The nanobody covers a patch on an archaeal FMN-binding protein of the pyridoxamine 5'-phosphate oxidase-related family. The patch runs from a β-strand through a short loop into a helix, with neighbouring strands along one side. It offers exposed backbone, a few nonpolar side chains and several acidic ones.

The target sequence is: MVKMPTEVRETLEKQWPIPFATASTEGKPNVVFMGILKVKDDETLVFADNFFNKTAANLAENPWASVVCWSKDPRSSYQIKGRVAFAEEGPIFEEMAESVRARKPDLQMRRAVIFKVEEIYEANSGPTAGDRIV

The starting nanobody is: EVQLQASGGGFVQPGGSLRLSCAASGATSKIISMGWFRQAPGKEREFVSAIIILGGTTHYYADSVKGRFTISRDNSKNTVYLQMNSLRAEDTATYYCAWSDLSSSTRIKTYWGQGTQVTVSS

Structure prediction before any mutation:
Amino acid sequence: MVKMPTEVRETLEKQWPIPFATASTEGKPNVVFMGILKVKDDETLVFADNFFNKTAANLAENPWASVVCWSKDPRSSYQIKGRVAFAEEGPIFEEMAESVRARKPDLQMRRAVIFKVEEIYEANSGPTAGDRIV
Amino acid sequence: EVQLQASGGGFVQPGGSLRLSCAASGATSKIISMGWFRQAPGKEREFVSAIIILGGTTHYYADSVKGRFTISRDNSKNTVYLQMNSLRAEDTATYYCAWSDLSSSTRIKTYWGQGTQVTVSS
């Protein structure tokens, strides 16, 4: 895992909804919007799996995922890649389940989705587009 | 394989205090959380408190125990503690510790200790 720079974390925290990309081992992509994100720290994101279907199938065979975030002011855009682990019980699951209930009381979370930050790229247009930041 | 040993339960009068300990052995992976659950007879197991150490450290408490219970850890001894103050009859339960690790690339695994009984008798 790598640490997100402050500007990346701040840009990600402004993002709603969050595009969340996965792919099968054969490379067929899937993208969904995620409504609930918790930034645990500079290395870890937690999402709620409430309605995964094709995304869950992809992650069962290929743990890689990608998210993007964007801000107009300051102008910033980042692509964040990492691998996913699931928690179906225990302390991390319960903490995230409470966050889900606080936002959507009628929704039962299936799993906590632990996204381990591994690679970050500049995604703004311009001369640094696509450059690896970490 | 992680093995958990919970201890420190007992009988106490309302308003009293107890300190639970949960020591882990056999761990060869990154531990990312450690916490406590409880189960009273005829009820579902419920969350009590946890330390989450994924990147940073966060201490978390169920609403029913906030201000009365304090979770802490000693990394040198692979031990988590639950200090329980101002105990009430409704805190009577079997207390289970739970640790989770990140050793699986696709799944976080949670290990459960044997319970330790806490009885608050009026």
């Amino acid at each position: 895992m790598v640490k997100m720079p402050t500007e990346v974390r701040e840009t990600l925290e402004k993002q709603w909804p969050i595009p969340f990309a996965t792919a099968s081992t054969e490379g067929k992509p899937n993208v969904v919007f995620m409504g609930i994100l918790k930034v645990k720290d500079d290395e870890t994101l937690v999402f709620a799996d409430n309605f995964f279907n094709k995304t869950a199938a992809n992650l069962a065979e290929n743990p890689w995922a990608s998210v993007v975030c964007w801000s107009k002011d300051p102008r910033s855009s980042y692509q964040i890649k990492g691998r996913v682990a699931f928690a179906e019980e225990g302390p991390i699951f319960e903490e995230m389940a409470e966050s889900v209930r606080a936002r959507k009381p009628d929704l039962q979370m299936r799993r906590a989705v632990i996204f381990k930050v591994e690679e970050i790229y500049e995604a703004n247009s311009g001369p640094t587009a696509g450059d690896r930041i970490v | 394989e992680v093995q958990l040993q919970a201890s420190g339960g007992g009988f106490v009068q309302p308003g009293g205090s107890l300190r639970l300990s949960c020591a882990a052995s056999g761990a060869t992976s990154k531990i990312i959380s450690m916490g406590w659950f409880r189960q009273a007879p005829g009820k579902e197991r419920e969350f009590v408190s946890a330390i989450i150490i994924l990147g940073g450290t966060t201490h978390y408490y169920a609403d029913s125990v906030k201000g009365r219970f304090t979770i802490s850890r000693d990394n040198s001894k692979n031990t988590v503690y639950l200090q329980m103050n101002s105990l009430r009859a409704e805190d009577t339960a079997t207390y289970y510790c739970a640790w989770s690790d990140l050793s699986s690339s696709t799944r976080i695994k949670t290990y459960w200790g044997q319970g330790t009984q806490v009885t608050v008798s009026s």

Residues are numbered sequentially along each chain, not by an antibody numbering scheme. All structures and effects on binding described here are computed, and none is measured.

In the starting model, the nanobody's third binding loop, CDR3, runs along the target's strand, pairing its backbone with that of Phe86. The framework residues Phe37, Phe47 and Trp112 cover the target's loop and the beginning of its helix, from Glu89 to Glu94. CDR1 meets the target's Pro91 and Ile92, while CDR2 extends from the helix to the target's Asp41. This design is the initial running best, and each new design is made from the running best and compared with it.

The first design, Ser104Gln + Ile108Tyr + Thr110Lys, scores below the running best. Of these CDR3 residues, Ser104 has no consistent partner, Ile108 lies against the target's Ala85, Phe86, Ala87 and Ile114, and Thr110 rests on the target's Glu89. The variant cannot be placed reliably on the target. Tyrosine may be too large for the isoleucine's site, but the other substitutions could equally be responsible.

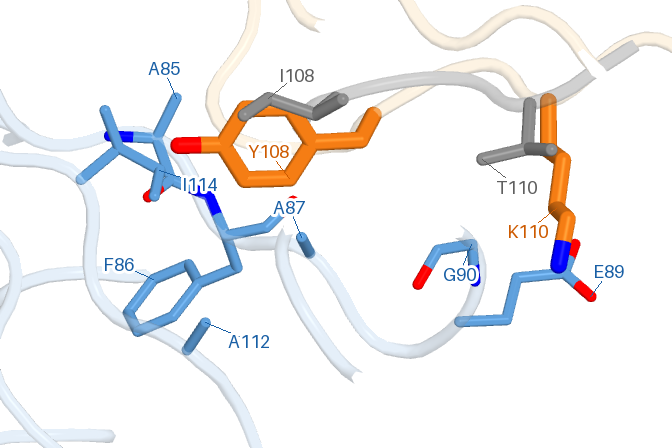
Ile108Tyr and Thr110Lys are overlaid on the earlier pose near the target's Phe86, Glu89 and Ile114, with old side chains in gray, new ones in orange and target residues in blue. Dashes in these pictures mark polar contacts in a single prediction; a bond that most other predictions lack is treated as absent in the text.

Ile32Leu + Gly35His + Ala98Val scores below the starting design. Ile32, in CDR1, originally touches the target's Ile92, while Gly35 and Ala98 only graze the target's Pro91. Enlarging both small residues could crowd the proline ring, although the new binding mode is too uncertain to show this.

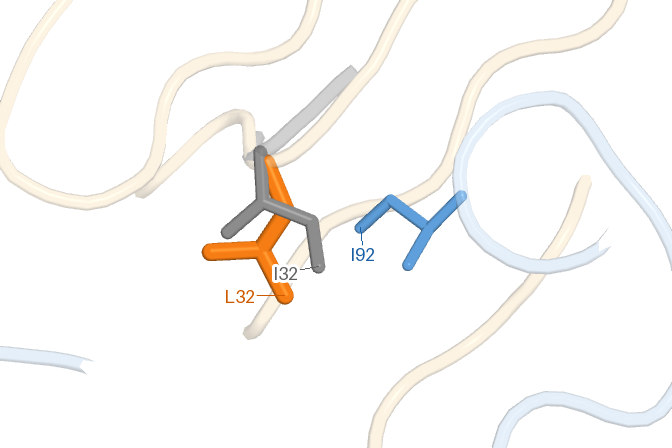
Ile32Leu is overlaid on the earlier pose beside the target's Ile92.

With Gly55Val + Thr106Ser + Ile108Ser, the design falls below the running best. Gly55, in CDR2, forms a backbone hydrogen bond to the target's Asp41, and Thr106 and Ile108 pair with the backbone of the target's Phe86. Serine can form the same backbone bonds in principle, but it has less preference for strands and less nonpolar surface. No dependable complex emerges, and the three effects cannot be separated.

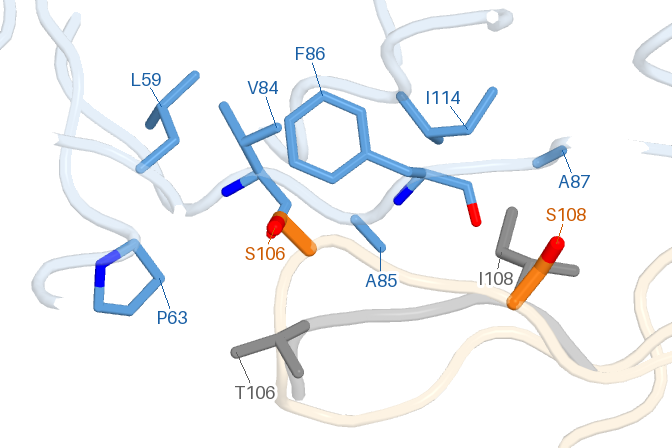
Thr106Ser and Ile108Ser are overlaid on the earlier pose along the target's Val84 to Ala87 and Ile114.

Ile52Arg scores above the starting design and becomes the running best. In CDR2, the isoleucine lies against the target's Pro91, Ile92 and Glu95. Arginine gives up Pro91, keeps the other partners and forms a salt bridge with Glu95, so its long, positively charged side chain plausibly suits this acidic helix. The surrounding contacts shift as well. The nanobody's Lys30 reaches the target's Met1, Ala98 settles against Pro91, and Ser100 forms a hydrogen bond to the backbone of Ile92, while the nanobody's Tyr60 leaves the target's Glu98.

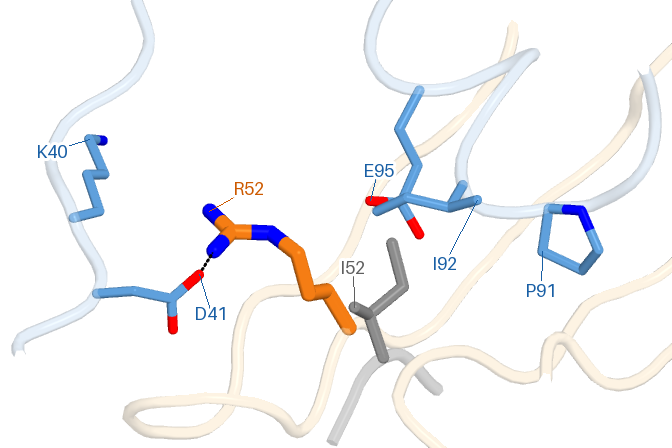
Ile52Arg is shown with the target's Lys40, Asp41, Pro91, Ile92 and Glu95.

Far below this new running best comes Ile32Leu + Ser33Lys + Gly55Pro. In the parent, Ile32 meets the target's Ile92, and Ser33 sits against Pro91 and Ile92 while hydrogen-bonding to Glu95. Lysine may not fit there, and proline would restrict the CDR2 backbone where Gly55 bonds to the target's Asp41. Both explanations remain tentative because the variant has no well-defined placement.

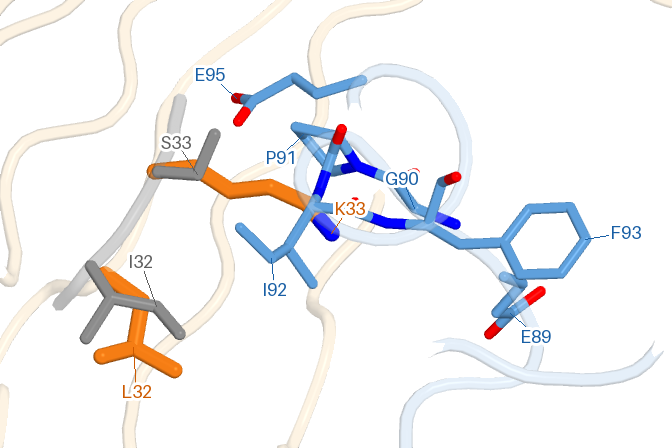
Ser33Lys and Ile32Leu are overlaid on the earlier pose near the target's Pro91, Ile92 and Glu95.

Arg52Leu + Leu102Gly + Ser103Asp scores far below the running best. Leucine cannot reproduce the salt bridge from Arg52 to the target's Glu95, and glycine removes the CDR3 side chain that touches the target's Met1 and Lys116. Ser103 has no regular contact to lose, but aspartate adds negative charge near an acidic surface. Any of these could explain why the pose becomes uncertain.

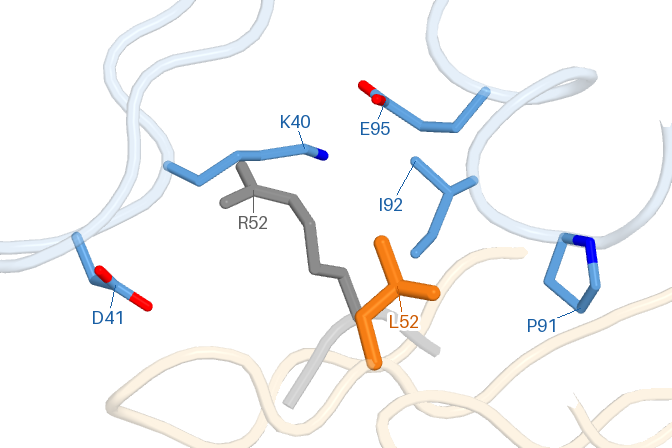
Arg52Leu is shown with the target's Lys40, Asp41, Pro91, Ile92 and Glu95.

The CDR3 combination Ser100Arg + Leu102Phe + Arg107Glu lands far below the running best. It puts larger side chains where Ser100 bonds to the backbone of the target's Ile92 and where Leu102 meets Met1 and Lys116. It also reverses the charge of Arg107, which forms a salt bridge with the target's Glu88. Crowding and repulsion are both plausible, but there is no trustworthy structure to distinguish them.

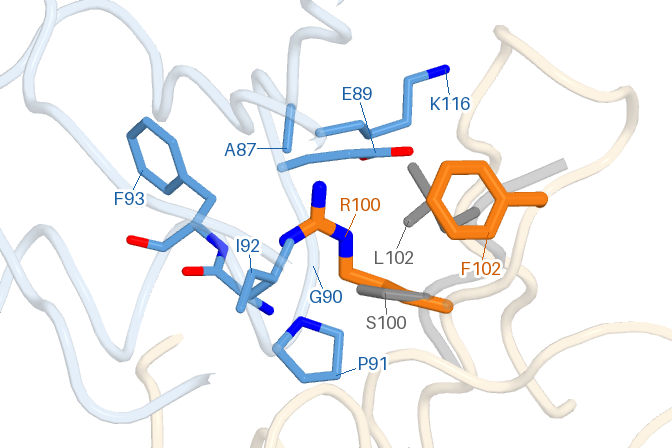
Ser100Arg and Leu102Phe are overlaid on the earlier pose near the target's Pro91, Ile92 and Lys116.

Gly55Tyr alone scores far below the running best. The glycine's backbone bond to the target's Asp41 gives way to an unresolved binding mode. Glycine adopts backbone angles that other residues resist and takes up almost no room, so tyrosine probably distorts or crowds CDR2. This reading also fits the combinations containing valine or proline here.

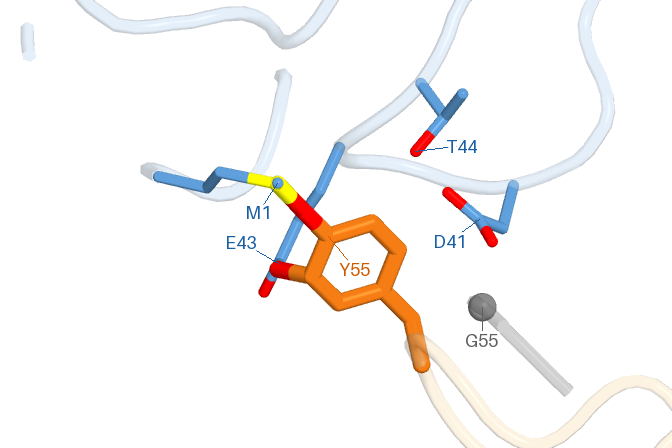
Gly55Tyr is shown near the target's Asp41, Glu43 and Thr44.

Thr58Ser scores about level with the running best and is not carried forward. Neither residue at this CDR2 position keeps a contact with the target, so the lost methyl group seems to matter little. The nanobody's Asp63 comes close to the target's like-charged Glu98, with no evident net cost.

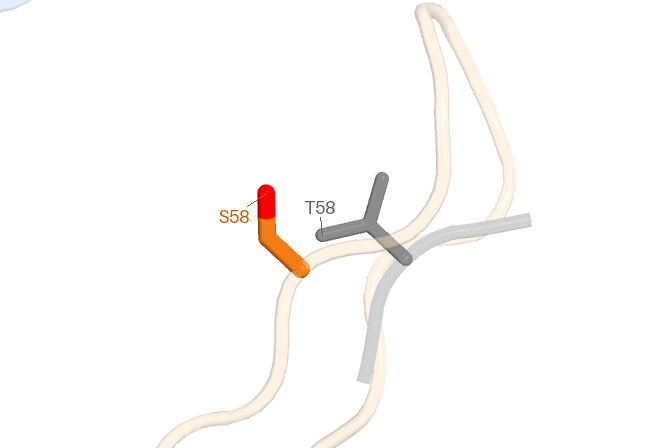
Thr58Ser is shown with no target residue close enough to be drawn.

Ala98Ser + Leu102Phe + Ser103Gln scores below the running best. Serine puts a hydroxyl group where Ala98 touches the target's nonpolar Pro91, and phenylalanine adds bulk where Leu102 meets Met1 and Lys116. Ser103 has no lasting partner. The variant's position on the target is uncertain, and no single substitution can be blamed.

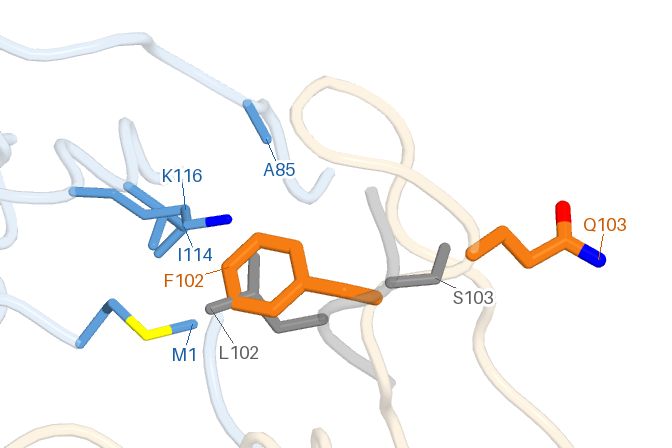
Leu102Phe and Ser103Gln are shown near the target's Met1, Ala85, Ile114 and Lys116.

Ser100Ala leaves the score essentially unchanged, and serine is retained. Alanine loses the hydrogen bond to the backbone of the target's Ile92 but touches both that residue and Pro91. Elsewhere, the nanobody's Lys30 gains a salt bridge with the target's Asp41, while Gly55 loses its bond to Asp41 and Thr110 its contact with Glu89. These gains and losses may roughly cancel.

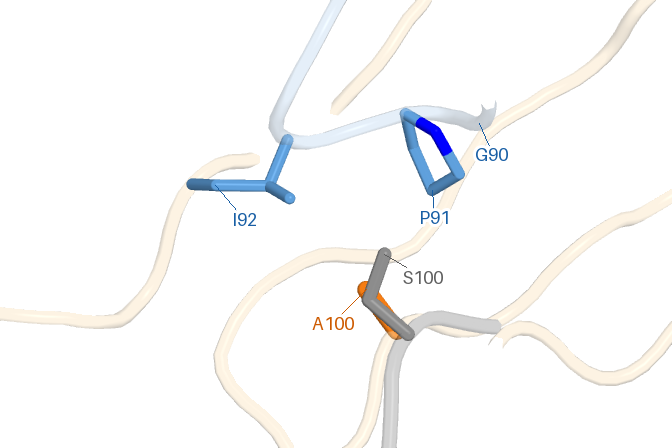
Ser100Ala is shown beside the target's Gly90, Pro91 and Ile92.

On its own, Ile108Ser scores far below the running best. Isoleucine covers the target's Ala85, Phe86, Ala87 and Ile114 while its backbone pairs with Phe86, whereas the serine variant finds no convincing placement. Since serine has the same backbone groups, the result suggests that strand pairing here needs the support of a branched, hydrophobic side chain.

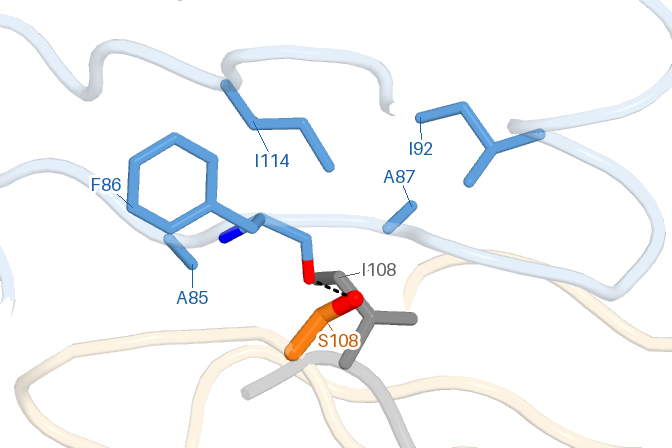
Ile108Ser is shown against the target's Ala85, Phe86, Ala87, Ile92 and Ile114.

Ser33Val + Thr106Asn + Arg107Lys scores above the running best and replaces it, joining Arg52. Valine keeps the serine's contact with the target's Pro91 but not those with Ile92 and Glu95. Asn106 preserves the backbone pairing with the target's Phe86, and Lys107 the salt bridge with Glu88. The nanobody's Ser104 gains a backbone hydrogen bond to the target's Lys116, while Lys30 leaves Met1, and Ile32 and Arg52 leave Ile92. Valine may suit the proline ring better than serine does, but the contacts do not clearly explain the gain, which belongs to the three substitutions together.

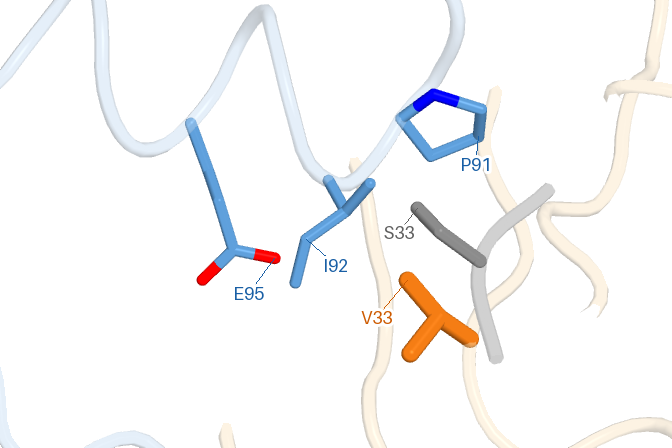
Ser33Val is shown with the target's Pro91, Ile92 and Glu95.

For Leu54Phe + Ser100Ile + Ile108Ser, the score drops far below the running best. Leu54, in CDR2, lies against the target's Asp41 and Glu43 in the parent, and Ser100 bonds to the backbone of Ile92, which an isoleucine side chain cannot do. The variant cannot be positioned with confidence. Ile108Ser has that effect by itself, so little can be inferred about the other substitutions.

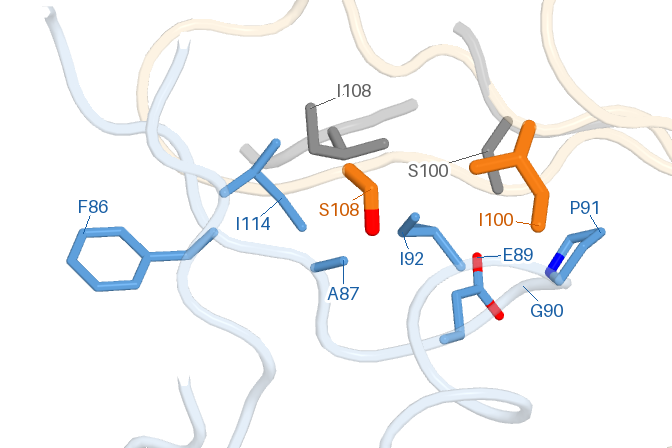
Ile108Ser and Ser100Ile are overlaid on the earlier pose near the target's Phe86, Pro91, Ile92 and Ile114.

Ser104Leu scores far below the running best. The serine forms a backbone hydrogen bond to the target's Lys116, and with leucine the whole pose becomes doubtful. A backbone bond need not depend on the side chain, so the contacts give no direct explanation. A larger residue may change the shape of CDR3, which would also fit the earlier combination containing Gln104.

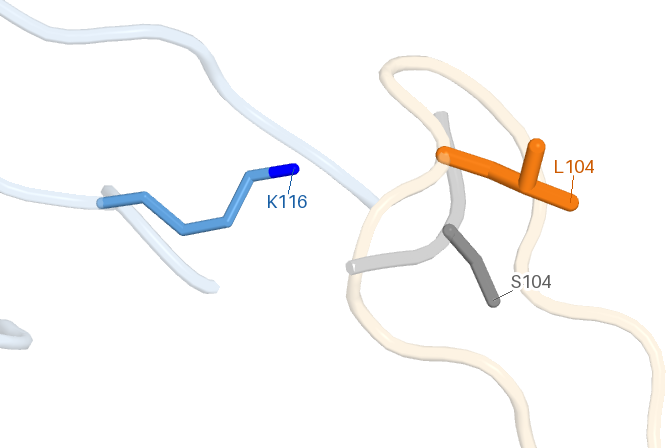
Ser104Leu is shown beside the target's Lys116.

Thr110Ser puts the design far below the running best. Threonine rests against the target's Glu89 and Gly90 and hydrogen-bonds to the backbone of Glu89. Serine keeps a hydroxyl group, yet it loses this bond and only brushes the loop. The threonine's methyl group probably fills space and orients the hydroxyl, in contrast to position 58, where the same exchange is neutral away from the target.

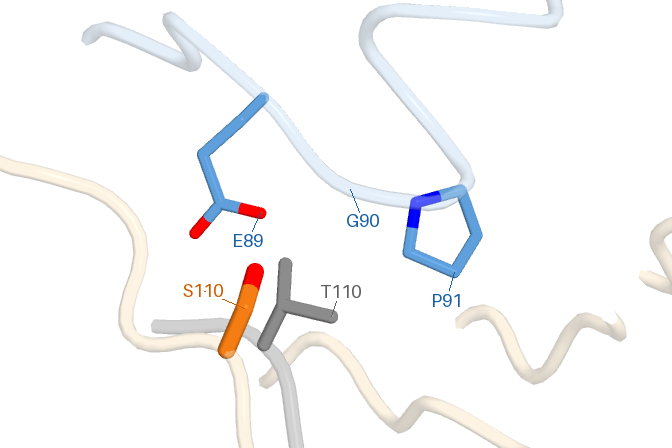
Thr110Ser is shown against the target's Glu89, Gly90 and Pro91.

Ser100Asp scores above the running best and takes its place. Aspartate keeps the hydrogen bond to the backbone of the target's Ile92 and the contact with that residue, and it adds contact with Pro91. Ile92 lies in the first turn of the helix, where backbone NH groups lack partners and a carboxylate is often favorable. This may be why a negative charge suits the position despite the acidic surroundings. Alanine, which reaches Pro91 but cannot form the bond, gives no gain in the earlier background.

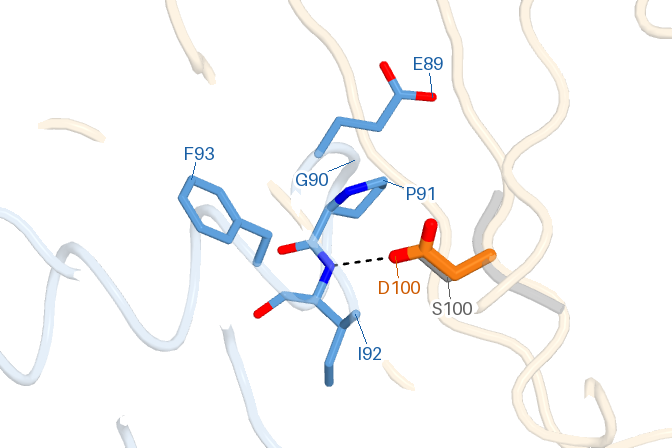
Ser100Asp is shown with the target's residues from Glu89 to Phe93.

The best design overall therefore carries Ser33Val + Ile52Arg + Ser100Asp + Thr106Asn + Arg107Lys. It scores far above the starting design, and its interface is predicted with moderate confidence.

Its sequence is: EVQLQASGGGFVQPGGSLRLSCAASGATSKIIVMGWFRQAPGKEREFVSAIRILGGTTHYYADSVKGRFTISRDNSKNTVYLQMNSLRAEDTATYYCAWDDLSSSNKIKTYWGQGTQVTVSS

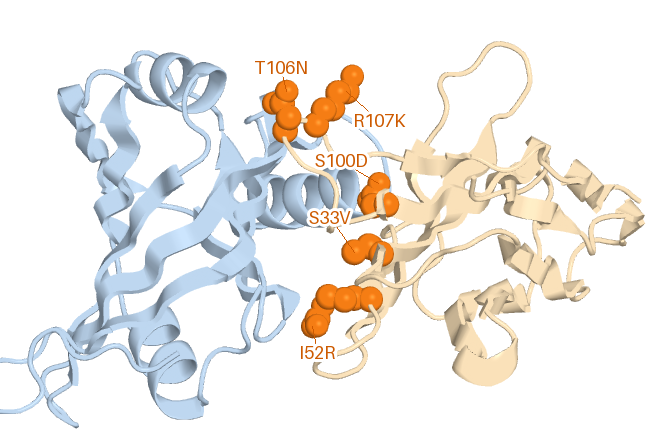
The complete final complex shows the target in pale blue, the nanobody in pale orange and the side chains that differ from the start as orange spheres.

Some contacts change along the way. In the final model, Arg52 lies against the target's Lys40 and Asp41 instead of bridging to Glu95. The Lys107 salt bridge and the hydrogen bonds of Gly55, Ser104 and Thr110 no longer appear among the main contacts, so these individual interactions are less certain than the effects of the substitutions.

The predictions favor a binder that holds the target's strand, loop and helix together. Along the strand, nanobody positions 106 and 108 pair with the backbone of Phe86, and position 108 needs a hydrophobic side chain such as isoleucine to cover Ala85, Ala87 and Ile114. At the loop, Thr110 and Trp112 meet the target's Glu89. Around the target's Pro91 and Ile92, the favored design has compact nonpolar residues at 33 and 98 and an aspartate at 100 that bonds to the helix backbone. The framework aromatics Phe37, Phe47 and Tyr60, which are never varied, cover the helix, and arginine is preferred to isoleucine at 52. The clearest things to avoid are serine at 108 or 110 and bulky replacements for Gly55 or Ser104. Large side chains crowded around Pro91 also appear unfavorable, although that evidence comes only from combined substitutions.